Substitutions in a minibinder against a head-tail adaptor protein

Target, the head-tail adaptor protein: MATLKQRFNSLAERLFERFESVAVTASFVEPGQLDPITGEEVAPGTDSDPISMQRPQLDQKAREAFGMATDEFLLIALVRTVPEEPVAHRTGVVVDGVRYELKAVGKDPAGATYRLRCAGGA

Starting minibinder: NEEEEDEEIKELFIEIAELAYEAVEENGKDDKKADKIVKKFKKKLTRQKLLTFMVTFFGKYLDQ

Predicted structure:
Amino acid sequence: MATLKQRFNSLAERLFERFESVAVTASFVEPGQLDPITGEEVAPGTDSDPISMQRPQLDQKAREAFGMATDEFLLIALVRTVPEEPVAHRTGVVVDGVRYELKAVGKDPAGATYRLRCAGGA
Amino acid sequence: NEEEEDEEIKELFIEIAELAYEAVEENGKDDKKADKIVKKFKKKLTRQKLLTFMVTFFGKYLDQ
């Protein structure tokens, strides 16, 4: 019999597949790296391929549970579809051509999904 | 409001709720809060409520 974590991973994948038609397509953006002394670029910025994510419309209780400000939103991505772990306050996310800051990156205890708190589109 | 989407949402909710109760029991936690959450969501399920249920419940009870 599969473990609880394995069963949740399977259910998360089924959920994302069944709701793919209403998924949000997003890309991660990593900044370039500079030598802190010379200021010269030692690595270029990168963009990920588009990733299918889900955007829950959270009520006030849920928003409070995630510590979300009024202009923030949550994206959920399957860990399996994310090539490298995103890092809060460094990795950005682009949705519909608008770049947002990642204020927080969490992973559910089963390791099935990332929970991404997004802010600041401008 | 499609009938097929409603049935699929109910099916997924039931399976996630079953996992939620199993996780509560395996971690020796009180299932009364889980009951309250499940009863609230059971009344009128939508895709958005299912997504909210999944992220709310998993952050709270599936801790291993």

All structures and outcomes described here are computational predictions of the binding interface, not measurements.

1. L12F with M54F gives a predicted gain over the starting design. In binder helix 1, F12 keeps the leucine's contacts with target R14 and R18 and adds L11 and L15. In helix 3, residue 54 trades target F8 for A12 and L15. Both rings plausibly cover this hydrophobic surface better, though their contributions cannot be separated. The mutant becomes the parent, the best design so far and the basis for further substitutions.

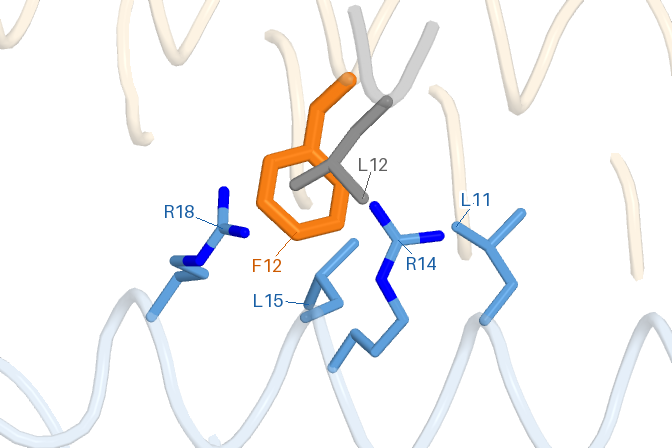
L12F beside target L11, R14, L15 and R18, with the old side chain gray, the new one orange and target residues blue. Throughout, dashed lines are the polar contacts of just the one model drawn; some don't hold up in repeat predictions, and the text doesn't count them.

2. F12Q with K40A brings a large predicted loss. The model cannot place this binder reliably, so its new contacts are unknown. It gives up both the ring lying against target L11 and L15 and the helix 2 lysine that pairs with target D59, and either could matter. The parent is kept.

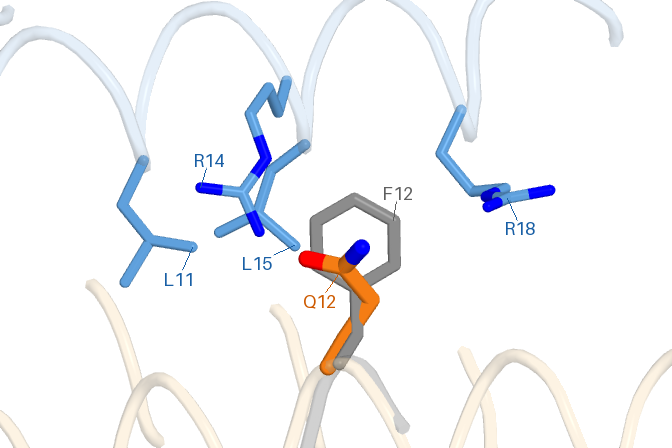
F12Q with target L11, R14, L15 and R18.

3. The K40Y and F41Y mutant is more likely to bind, by the model. In binder helix 2, Y40 replaces a salt bridge to target D59 with a hydrogen bond and packing against the same residue. Position 41, previously without a steady partner, now grazes target D59 and A62. The broader contact may outweigh the lost charge pair. Both substitutions are carried forward.

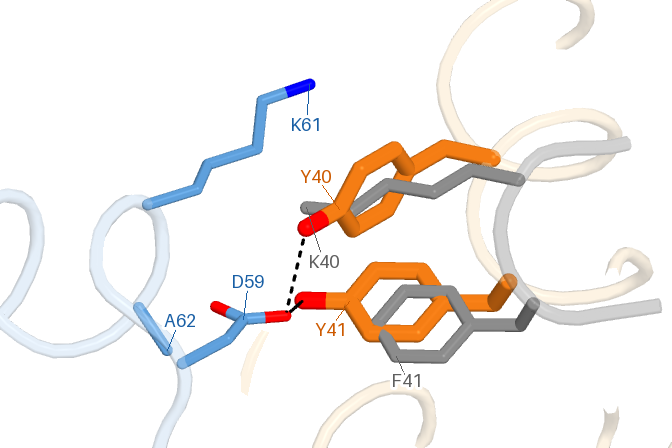
K40Y and F41Y near target D59, K61 and A62.

4. L62H is predicted to be harmless, but is not adopted. In the binder's terminal loop, leucine touches target F8 and P109, whereas histidine keeps only P109. New contacts nearby, including binder T56 with target F66, may compensate.

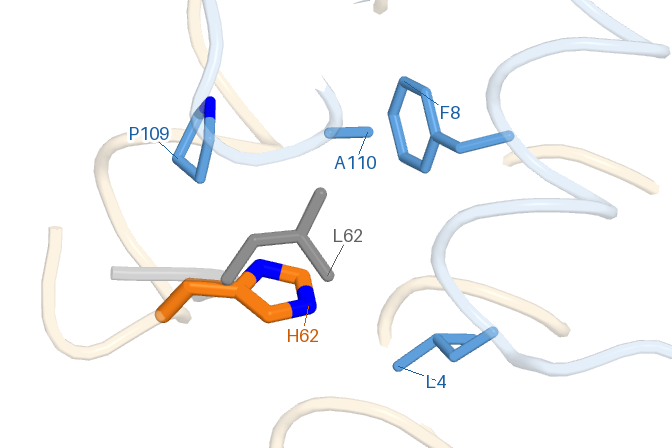
L62H among target L4, F8, P109 and A110.

5. With L51E and F58Y, both in binder helix 3, predicted affinity is far lower. Residue 51 keeps target P56 and loses Q54, gaining a hydrogen bond to the Q57 backbone. Residue 58 keeps target F8 and exchanges D108 for P109 and A110. Partly burying a carboxylate in place of leucine is a likely cost, although the tyrosine may contribute. Neither is retained.

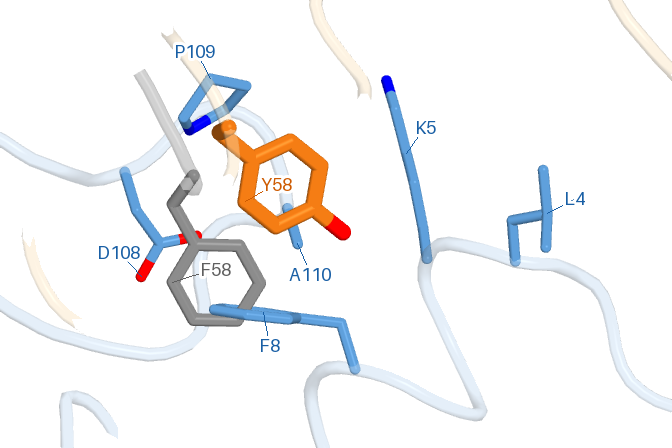
F58Y near target F8, D108, P109 and A110.

6. E15I with Q48L is predicted to be very harmful. Binder residue 15 still touches target L11 but loses its salt bridge to R14. Residue 48 stays against target Q57 but loses both the hydrogen bond to its backbone and the contact with P56. Added hydrophobicity apparently cannot repay these losses, and the parent stands.

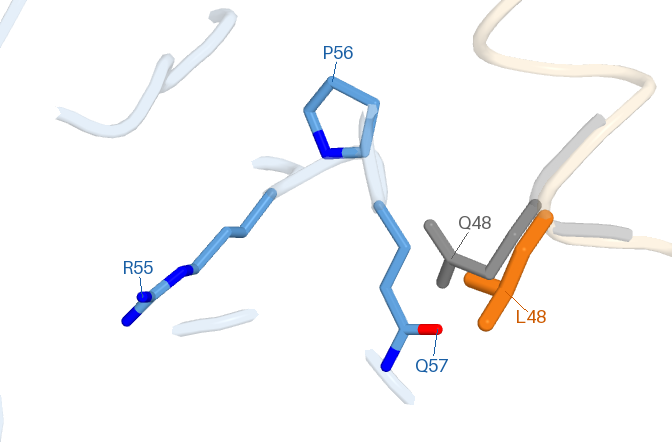
Q48L beside target R55, P56 and Q57.

7. L19Y produces a predicted loss and is discarded. At this position in binder helix 1, both side chains meet target R7, F8 and L11. The contacts do not explain the result, though the larger, more polar ring may fit less comfortably.

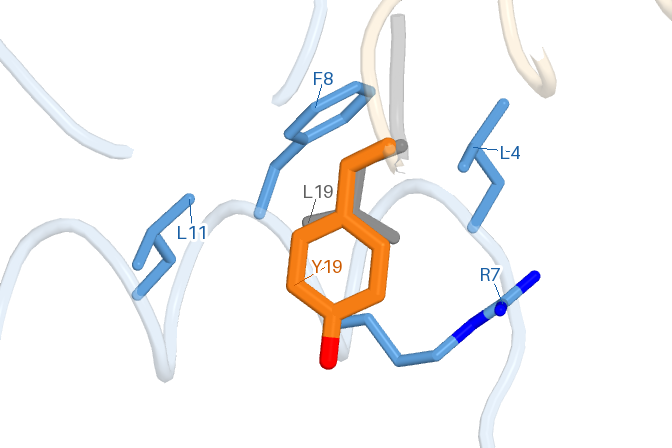
L19Y with target L4, R7, F8 and L11.

8. The F12H and D63E mutant is less likely to bind, by the model. Binder F12 spans target L11, R14, L15, R18 and F19, but histidine reaches only L15. Loop residue 63 touches target P109 either way, so the shrunken contact at position 12 is the likelier cause. The parent is unchanged.

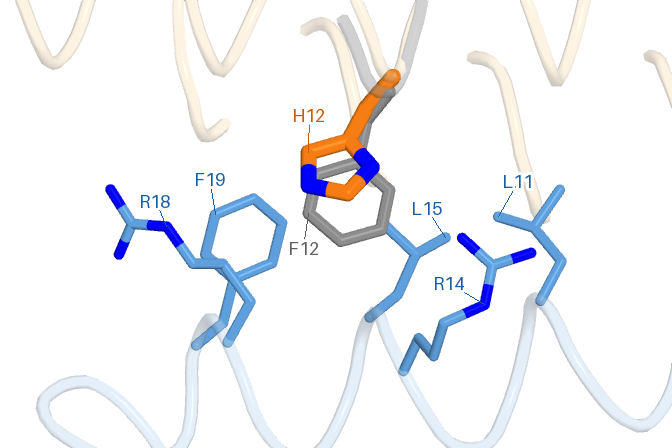
F12H against target L11, R14, L15, R18 and F19.

9. Q48R leaves predicted affinity about the same. Like glutamine, the arginine lies against target P56 and Q57. It adds a hydrogen bond to the backbone of target R55 but brings two positive charges close together, effects that may cancel. The parent keeps Q48.

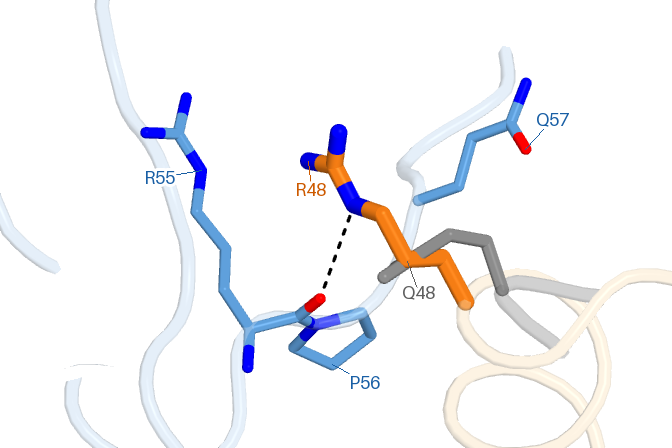
Q48R beside target R55, P56 and Q57.

10. E26V yields neither a predicted gain nor a loss, and is set aside. Glutamate and valine both rest against target L4, suggesting that this contact from binder helix 1 does not need a charge.

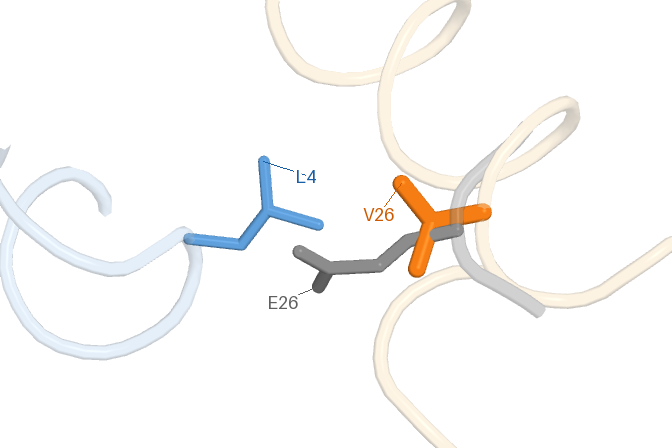
E26V next to target L4.

11. Together, E15W and Y40K are predicted to be harmless. Binder W15 gives up the salt bridge to target R14 and instead lies across S10, L11 and R14, while K40 restores the salt bridge to target D59. One site trades charge pairing for packing and the other does the reverse, so opposing effects may be hidden. Neither is carried forward.

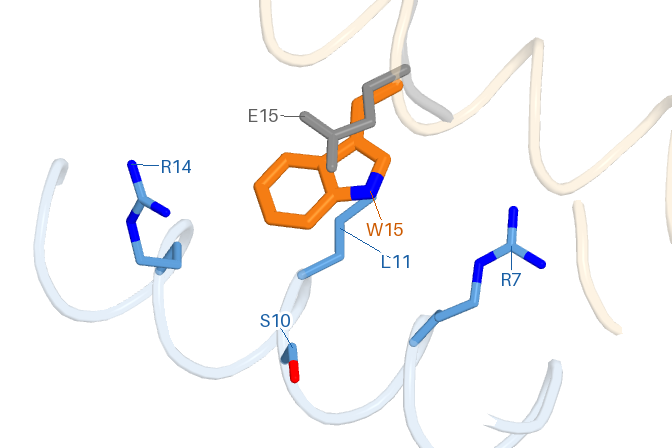
E15W with target R7, S10, L11 and R14.

12. E15Q with F54D causes a large predicted loss, and no reliable bound arrangement emerges. In the parent, binder E15 pairs with target R14, and F54 covers target L11, A12 and L15. Aspartate is poorly suited to that nonpolar patch and is probably the main cost, though it is not tested alone. The mutant is dropped.

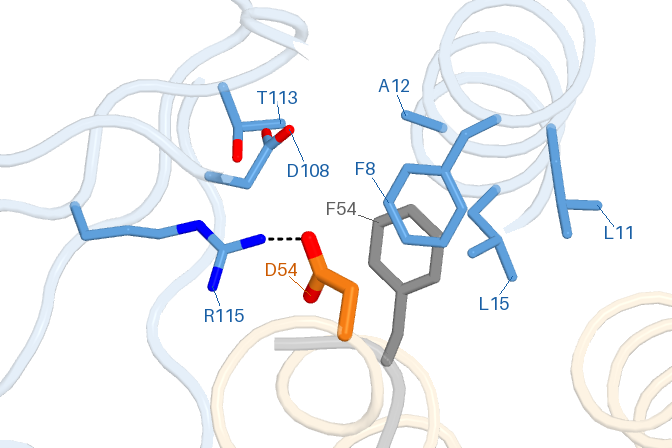
F54D near target F8, L11, A12 and L15.

13. Q48S is predicted to be helpful and enters the parent. Serine preserves the packing against target P56 and Q57 and the hydrogen bond to the Q57 backbone. Binder R47 gains a hydrogen bond to the backbone of target R55, and binder D6 a salt bridge to target R18. A shorter polar side chain may hold the target loop at less cost in flexibility.

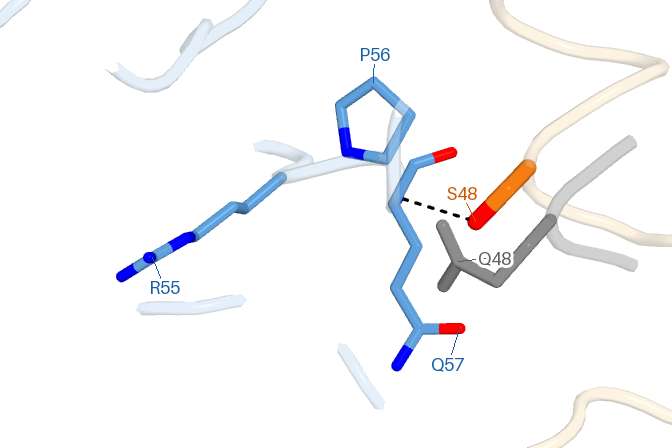
Q48S beside target R55, P56 and Q57.

14. With E8Q and T56V, predicted affinity is essentially unchanged. Binder residue 8 exchanges its salt bridge to target R18 for a hydrogen bond, and valine, similar in shape to threonine, still touches target F66. Both seem adequate replacements, but the parent stays.

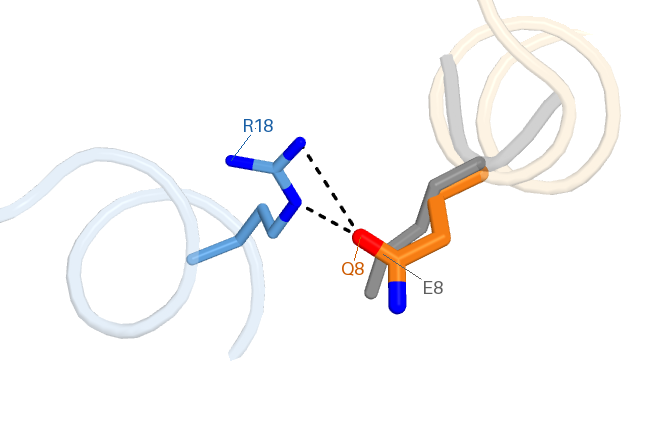
E8Q next to target R18.

15. T56R lowers predicted affinity and is not kept. From binder helix 3, arginine retains target F66 and adds A65, so lost packing is no explanation. A long, charged side chain may be unwelcome beside these nonpolar residues.

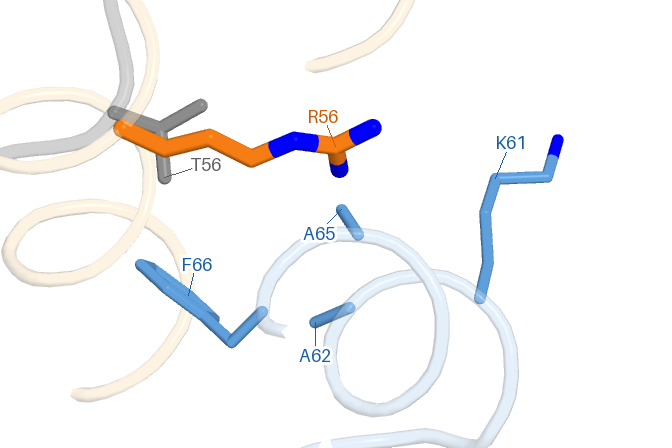
T56R near target K61, A62, A65 and F66.

16. E15Q with A23M is predicted to be harmful. Binder residue 15 now forms a hydrogen bond to target R14 in place of a salt bridge. Where binder A23 only brushes target L4, methionine presses against L4 and F8, while binder L19 loses target L4 and binder L62 loses target F8. Either crowding or the missing charge could be responsible. The parent is retained.

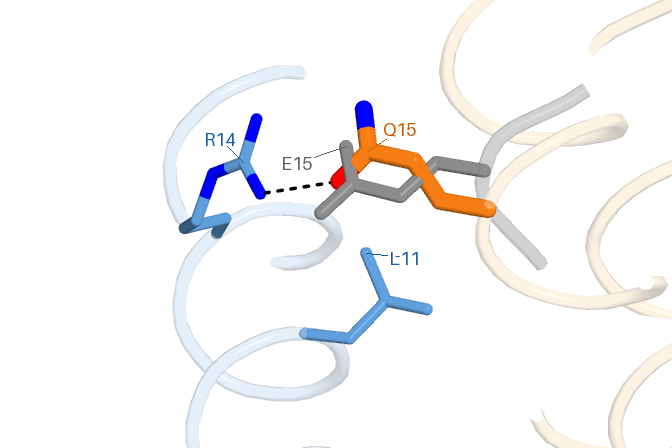
E15Q with target L11 and R14.

17. The L51N and L62M mutant is far less likely to bind, by the model, which finds no dependable placement for it. In the parent, binder L51 touches target Q54, and L62 touches target L4, F8 and P109. Since position 62 has already tolerated histidine, suspicion falls on the polar residue at 51. Both substitutions are discarded.

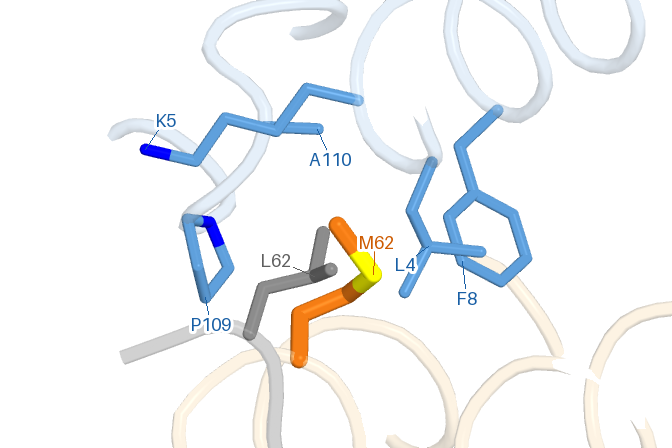
L62M among target L4, K5, F8, P109 and A110.

18. A20G with L62Y gives a large predicted gain. Binder Y62 keeps target L4 and P109, leaves F8, and adds K5 and A110, spanning a target helix and loop more broadly. Binder F58 also gains target L4. Residue 20 in binder helix 1 makes no lasting target contact before or after, so the tyrosine is the more visible explanation, but glycine could act indirectly. This mutant becomes the parent.

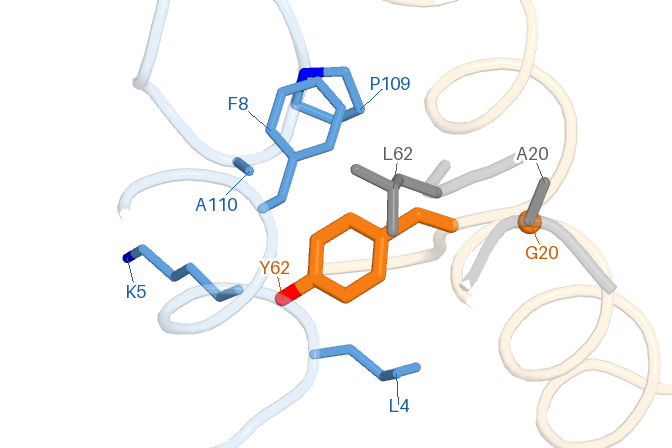
L62Y and A20G, with target L4, K5, F8, P109 and A110.

19. F58R makes predicted affinity much lower. Arginine keeps target F8 and reaches D108, but binder residues 58 and 62 both lose target L4. A flexible, charged chain appears unable to replace the ring in this hydrophobic cluster. The parent stands.

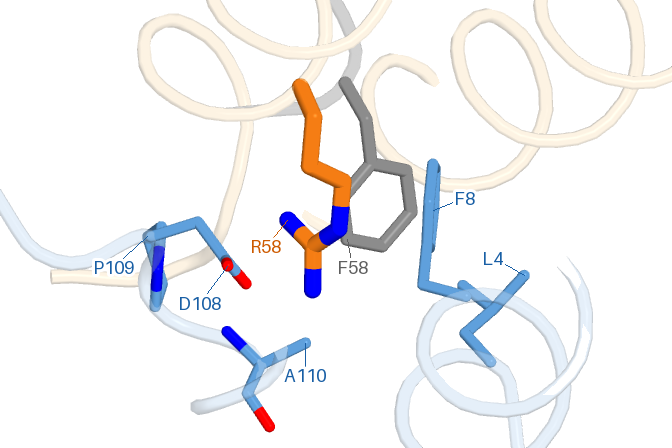
F58R near target L4, F8, D108, P109 and A110.

The best design overall is mutant 18, with far higher predicted affinity than the start. It carries L12F, A20G, K40Y, F41Y, Q48S, M54F and L62Y.

Final sequence: NEEEEDEEIKEFFIEIAELGYEAVEENGKDDKKADKIVKYYKKKLTRSKLLTFFVTFFGKYYDQ

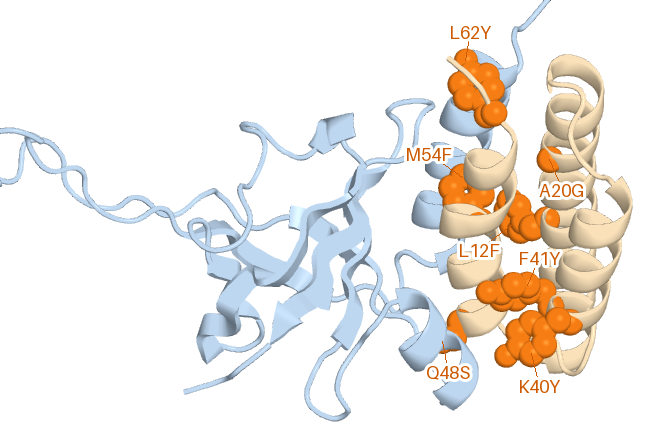
The final complex, with the target pale blue, the binder pale orange and side chains that differ from the start as orange spheres.

The predictions favor a binder that covers the target's hydrophobic helical face, formed by L4, F8, L11, A12, L15 and F19. On the binder, that means phenylalanine at 12, 54 and 58, leucine rather than tyrosine at 19, and tyrosine at 62 to reach target P109 and A110. Leucine suits binder position 51, against target Q54 and P56.

Around this core, the model favors matched polar groups: binder E15 opposite target R14, a small hydrogen-bonding serine at 48 against the backbone of target Q57, and Y40 beside target D59. Binder positions 8 and 26 appear not to need their charge, and 56 accepts threonine or valine.

The predictions argue against charged or strongly polar residues at binder positions 12, 51, 54 and 58, against arginine at 56, and against making both 15 and 48 nonpolar. Several of these preferences rest on paired substitutions and are less certain than those tested singly.